The target was a NIPSNAP domain-containing protein from Streptomyces.

Target sequence: MYLVHVHLRAHPRGHALPDWTAAAVAGRGAEFTGFEHVSVHRNPASGPTVGIFLRARSLEEAEAAAERLWRRSCSAHPSLRDWEFRSAEVPLIALEYHPWLAE

Starting minibinder sequence: MSFEEIRERLRELLRRIKRGPLSEEEAKEAASRMMLLIGDFLAAAEEAGEGDEAEAYEAMRELKRVNRELYKAIDRVAKRRAAQ

This is the structural model for those sequences.
């Protein structure tokens, strides 16, 4: 299981990601083998971020799948294109993502 | 801790990760070391002045590279756990 953060550029007019963003991504996510869950981080210090949890054979495959899922979500909901895609990458490691490491 | 010191410790951690498959205990230790280095980097970056941008950038690049290799190593351990 991988968590991938999709990092987006802030909206040109300063708007936060819509409240329905998570539902939109999850709707497209049902079409992806290995999709598990999505969370939306509207105001993190690093800019708007969409967290996508998915199973994949490799870290690189997980990151590519997360980018594809975001792009398909933008195709289904064109207003999301106002938040420009910057990157899809695994975050820096933290215990909340890998709780067994603390056991 | 300086960026140079952080980079040296990152190289040591990367060599450990690359030496061979990690046990569960070794994975926990490597993750703990990485989390401490992340904290040290953030503290150093917060203290950094205008003249430190290149050093901070190179340290961040190395931090991300080692983080990715650690994720791969941890995923292998997690898959072994699930198979048991």
């Amino acid at each position: 299981m991988y968590l991938v953060h999709v990092h987006l550029r802030a909206h040109p007019r300063g708007h936060a990601l819509p409240d329905w963003t998570a539902a939109a991504v999850a709707g497209r996510g049902a079409e992806f083998t290995g999709f598990e869950h999505v969370s939306v981080h509207r105001n993190p210090a690093s800019g708007p971020t969409v967290g996508i949890f998915l199973r994949a054979r490799s870290l690189e495959e997980a990151e590519a799948a997360a980018e594809r899922l975001w792009r398909r979500s933008c195709s289904a909901h064109p207003s999301l294109r106002d938040w420009e895609f910057r990157s899809a990458e695994v975050p820096l490691i933290a215990l909340e993502y890998h709780p067994w490491l603390a056991e | 801790m300086s960026f140079e010191e952080i980079r040296e410790r990152l190289r040591e951690l990367l060599r450990r990760i690359k030496r061979g498959p990690l046990s569960e205990e070794e994975a926990k230790e490597a993750a703990s070391r990485m989390m401490l280095l992340i904290g040290d980097f953030l503290a150093a970056a917060e203290e950094a002045g205008e003249g430190d941008e290149a050093e901070a950038y190179e340290a961040m690049r190395e931090l991300k590279r080692v983080n990715r290799e650690l994720y791969k190593a941890i995923d292998r351990v997690a898959k072994r756990r699930a198979a048991q």

All structures and binding outcomes described here were predicted by computer, and none was measured.

In this model, A27V appeared to leave the binder better at binding the target. Position 27, in the binder's second helix, only grazed target W100 and L101 with either side chain, although binder I74 gained packing against target I93. Valine may suit this hydrophobic edge, but its own contacts did not explain the gain. This design became the running best.

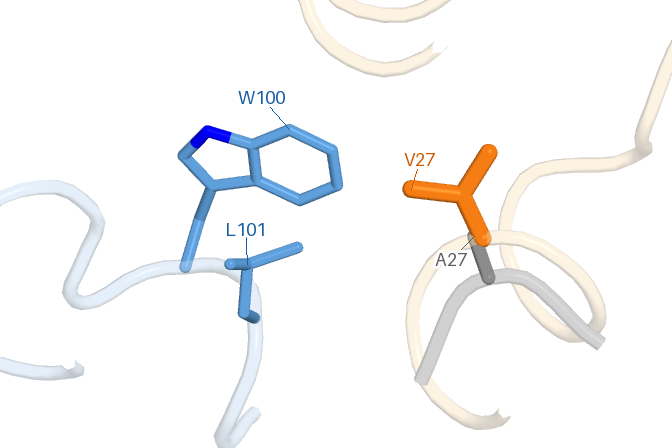
A27V beside target W100 and L101, with the old side chain in gray, the new one in orange and target residues in blue. Only one of the repeated predictions is pictured each time, with dashes for its possible hydrogen bonds; the description keeps to bonds found in a majority of the models.

Against the target, M34H made for a worse predicted binder and was not kept. Methionine in the second helix had packed against target I93, which histidine scarcely reached, and binder Y71 and K72 lost packing on target P91 and L59, respectively. A polar ring was probably a poor partner for the isoleucine.

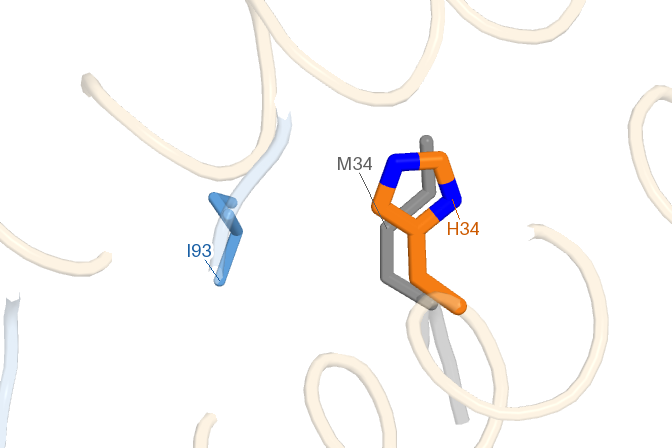
M34H near target I93.

The design carrying N67L and K72H was assessed next, and its predicted binding was far weaker than that of the running best, with no reliable pose. In the third helix, N67 had hydrogen-bonded to the backbone of target P91 and I93, which a leucine side chain cannot do. K72 had packed on target L59 and formed a salt bridge with E60. Either loss could have been responsible.

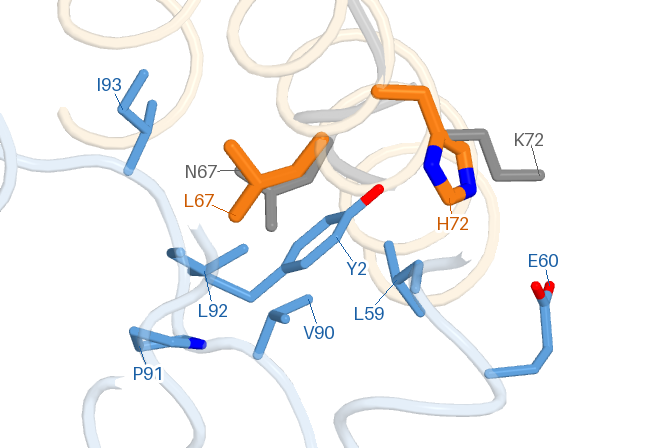
N67L and K72H laid onto the earlier pose, near target L59, E60 and V90 to I93.

R68H with Y71N appeared to leave the modelled binder much worse at binding the target, and it could not be placed with confidence. Binder R68 had formed salt bridges with target E60 and E63, while Y71 had lain against target V90, P91, I93 and H98. The shorter replacements presumably gave up both charge pairing and aromatic packing, in unknown proportions.

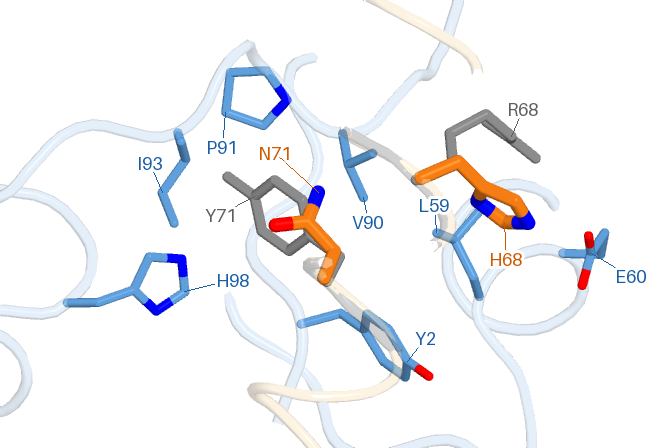
R68H and Y71N laid onto the earlier pose, near target L59, E60, V90, P91, I93 and H98.

A31N made for a far poorer predicted binder, again without a dependable pose. The alanine, in the second helix, had packed against target L101. A polar amide was probably hard to accommodate on that hydrophobic surface.

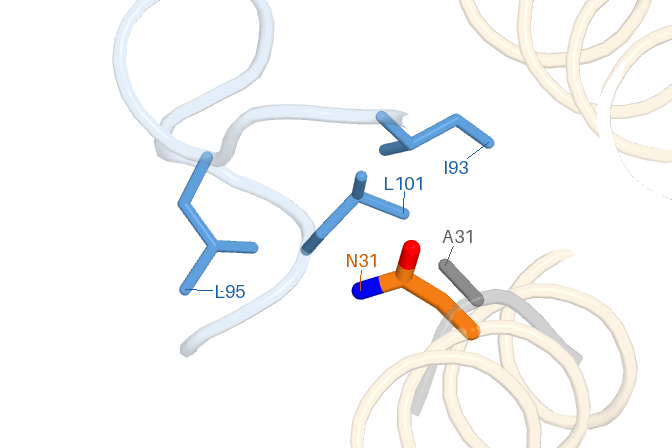
A31N near target I93, L95 and L101.

For the K79E design, computed binding was on par with that of the running best. Lysine, late in the third helix, had hydrogen-bonded to the backbone of target A56, whereas glutamate made no lasting contact. That bond seemed dispensable, and the substitution was not retained.

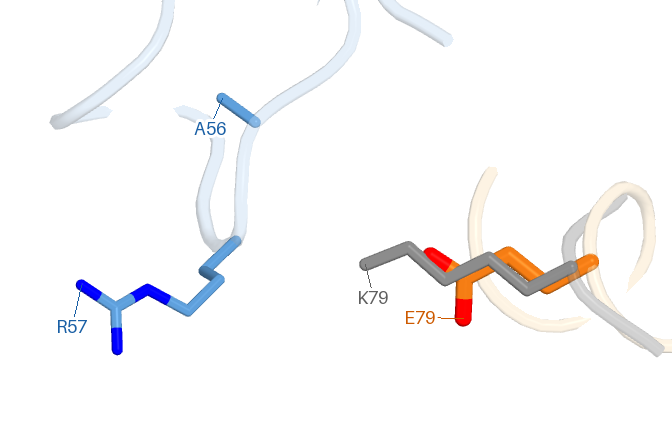
K79E near target A56 and R57.

In the model, N67W appeared to leave the binder much worse at binding the target. Tryptophan packed along target V90, P91, L92, A94 and L95 and bonded to the L92 backbone, but asparagine's bonds to the P91 and I93 backbone disappeared. The pose shifted, and binder K28 lost its hold on target L101 and E103. The bulky ring seemed to displace an arrangement that the small amide had secured.

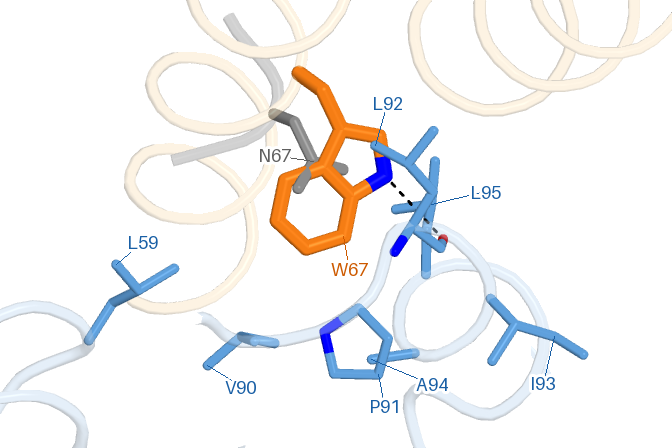
N67W alongside target V90 to L95.

Together, M34F and Y71W made for a better predicted binder. Phenylalanine preserved the packing on target I93. Tryptophan kept tyrosine's contacts with target V90, P91, I93 and H98, including the hydrogen bond to the P91 backbone, and also reached Y2, L3 and Y97. The larger ring plausibly filled this site more fully, although neither substitution was tested alone. Both joined A27V in the running best.

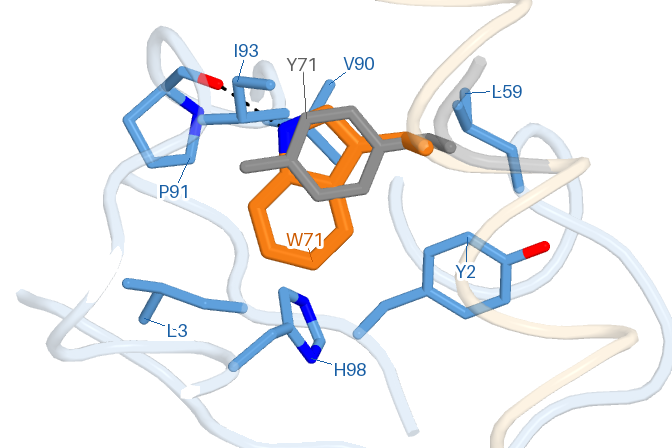
Y71W among target Y2, L3, V90, P91, I93 and H98.

With V77M and K79Q, predicted binding roughly matched that of the running best, which remained in place. Methionine packed on target W100 as valine had, and glutamine gave up the bond to the target A56 backbone. Binder F34 and M35 also lost packing on target I93, with little net effect.

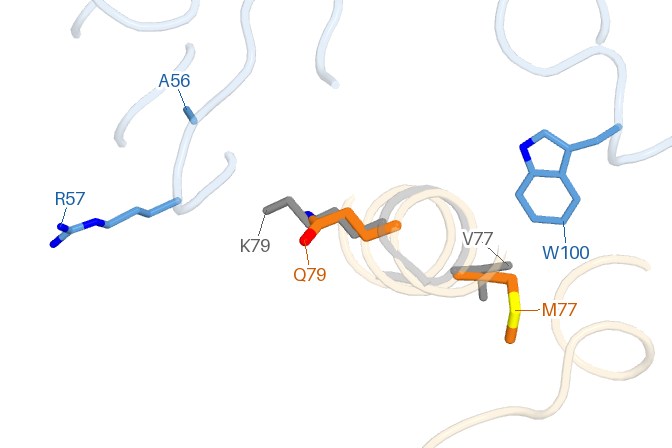
V77M and K79Q with target A56, R57 and W100.

R68N appeared to leave the binder far worse at binding the target in the model. Asparagine still packed on target L59, but the salt bridges to E60 and E63 were gone. As histidine had also been part of a much weaker design, this acidic target helix probably called for a long, positively charged side chain.

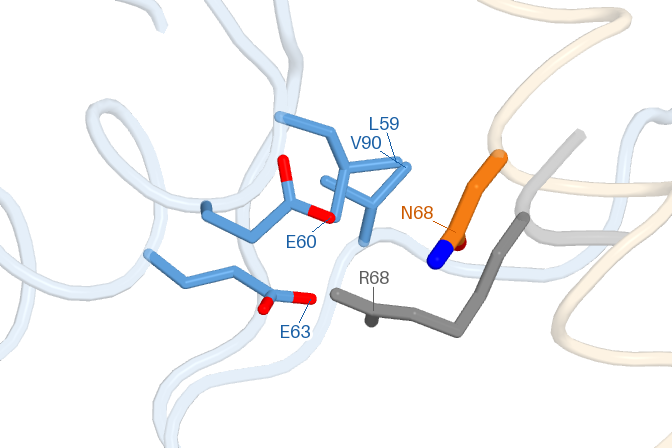
R68N near target L59, E60 and E63.

K64I combined with D75A made for a much worse predicted binder. Binder K64 had no persistent contact in the running best, and isoleucine added packing on target H5 and P91. Alanine, however, lost aspartate's hydrogen bonds to target Y2 and the M1 backbone, and binder W71 slipped off target L3. Losing those bonds was a plausible cause, though the two substitutions were not separated.

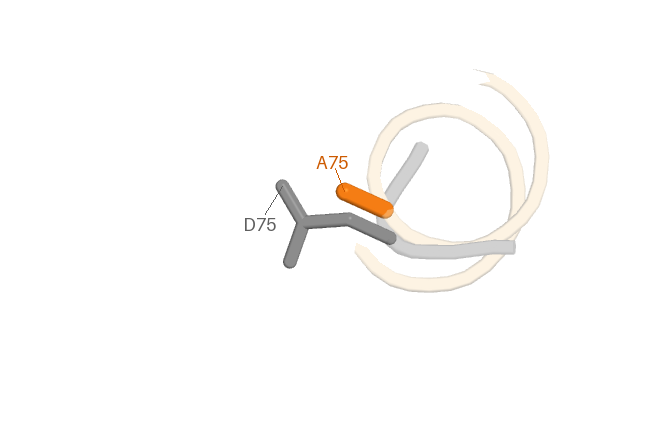
D75A, with the old binder laid onto the new pose and no target residue close enough to be drawn.

For the design with L63V and R81E, computed binding was about level with that of the running best. Valine only brushed target L92, where leucine had packed, and glutamate lost arginine's packing on target W100 and its salt bridge with E103. These contacts appeared to be secondary, and neither substitution was carried forward.

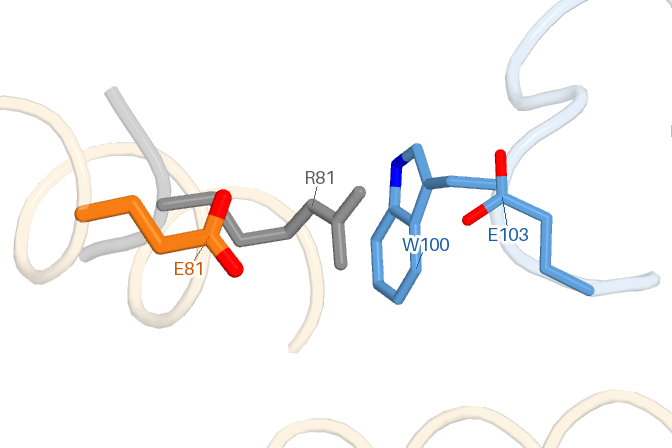
R81E near target W100 and E103.

In this model, D75F appeared to leave the binder much less able to bind the target. Phenylalanine still packed on target Y2 but could not hydrogen-bond to it or to the M1 backbone, and binder W71 lost target L3 and Y97. Alongside the alanine design, this suggested that the target's N-terminus needed a polar partner, for which packing could not substitute.

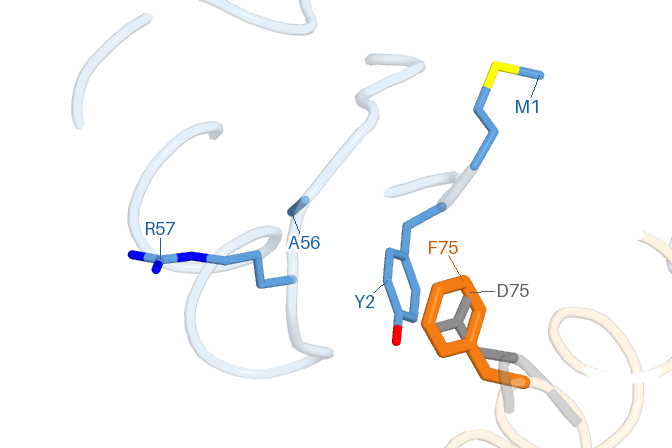
D75F near target M1, Y2, A56 and R57.

A31V with E46R made for an essentially unchanged predicted binder and was not adopted. Valine packed on target L101 as alanine had, and position 46, also in the second helix, made no stable contact with either charge. Tolerance of valine suggested that asparagine's earlier cost at position 31 arose more from polarity than from size.

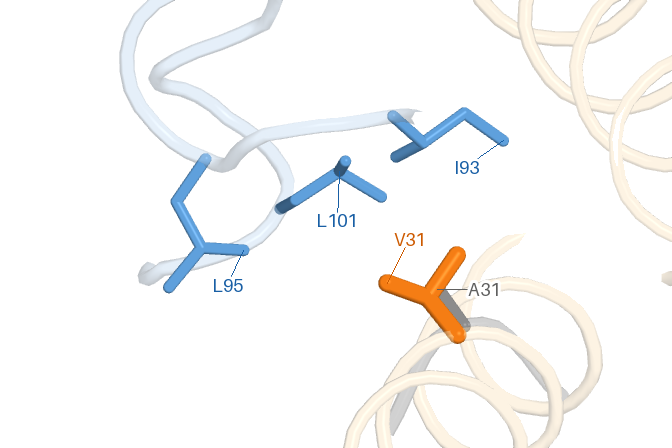
A31V near target I93, L95 and L101.

Predicted binding of the W71Q design was far weaker than that of the running best. Glutamine kept the hydrogen bond to the target P91 backbone and the packing on I93, but lost the ring's packing on Y2, L3, V90, P91, Y97 and H98. Broad aromatic coverage therefore seemed to be what this site needed, consistent with the design containing Y71N.

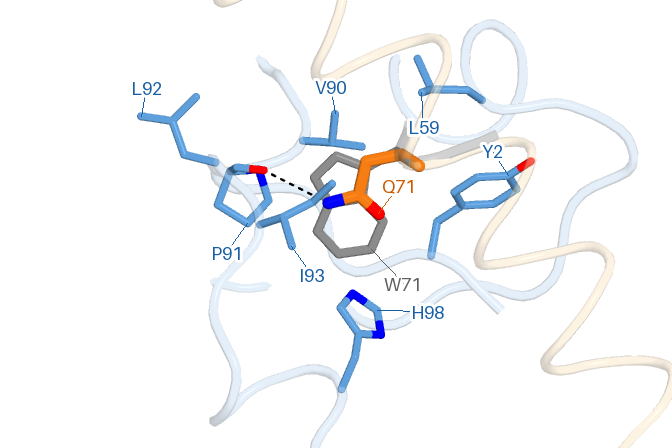
W71Q near target Y2, V90, P91, I93 and H98.

L70K appeared to leave the modelled binder much worse at binding the target. Leucine, in the third helix, had only lightly touched target I93. Lysine bonded to the target L92 backbone, but binder A31, F34 and M35 lost packing on target L101, I93 and L95, respectively. A charge in this nonpolar region may have disturbed the seating of the second helix.

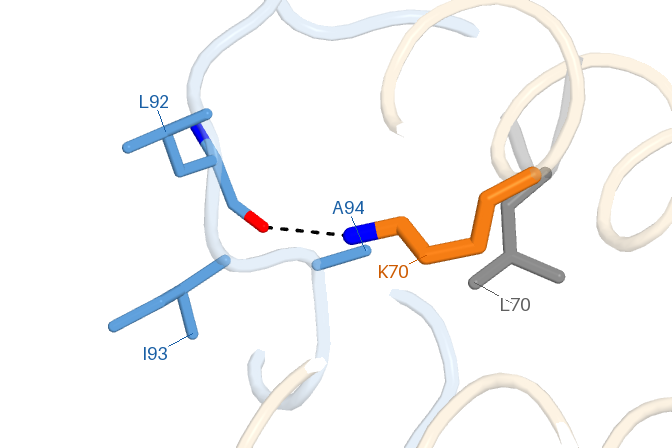
L70K beside target L92, I93 and A94.

K64R together with A78E made for a better predicted binder, and both were kept. Arginine formed a salt bridge with target E89, a pairing that lysine had made in the starting design but did not hold in the running best. Alanine had hardly reached target W100, whereas glutamate packed on it and hydrogen-bonded to H98, W100 and the M1 backbone. Either or both of these additions could have supplied the gain.

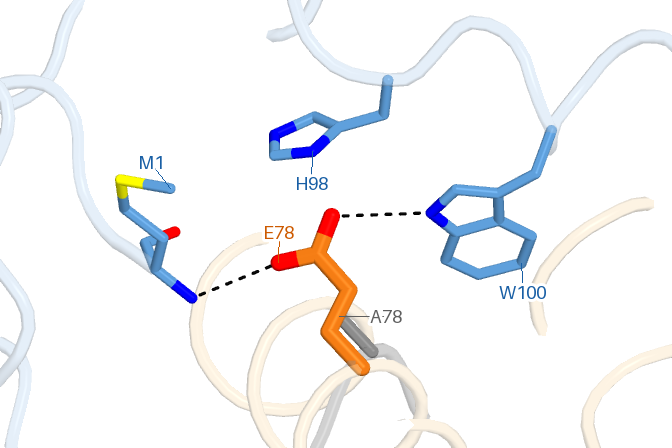
A78E with target M1, H98 and W100.

The best design overall carried A27V, M34F, K64R, Y71W and A78E. It had a confidently modelled interface and was predicted to bind far better than the starting design.

Final sequence: MSFEEIRERLRELLRRIKRGPLSEEEVKEAASRFMLLIGDFLAAAEEAGEGDEAEAYEAMRELRRVNRELWKAIDRVEKRRAAQ

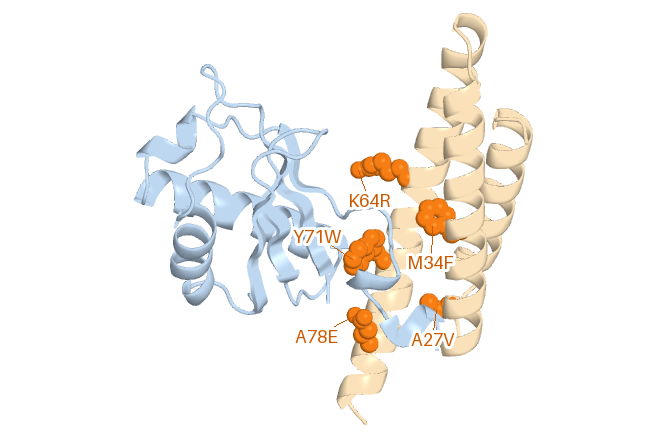
The final complex, with the target in pale blue, the binder in pale orange and side chains that differ from the start as orange spheres.

For this target, the predictions favored a hydrophobic binder face along target P91 to L101, held by well-placed polar groups. Binder position 71 needed a large aromatic ring, with tryptophan present in the best designs. Position 67 favored asparagine to engage the target backbone, position 68 arginine to meet the acidic helix, and position 75 aspartate to bond with target M1 and Y2. Nonpolar side chains suited binder positions 27, 31, 34 and 70, with alanine or valine at 31. Arginine at 64 and glutamate at 78 were favored as a pair, while positions 46, 63, 77, 79 and 81 tolerated the substitutions tried.

The predictions argued against polar or charged groups at binder positions 31, 34 and 70, bulk at 67, short neutral residues at 68, small amides at 71 and nonpolar residues at 75. New contacts did not pay off in the model when they came at the expense of these central interactions.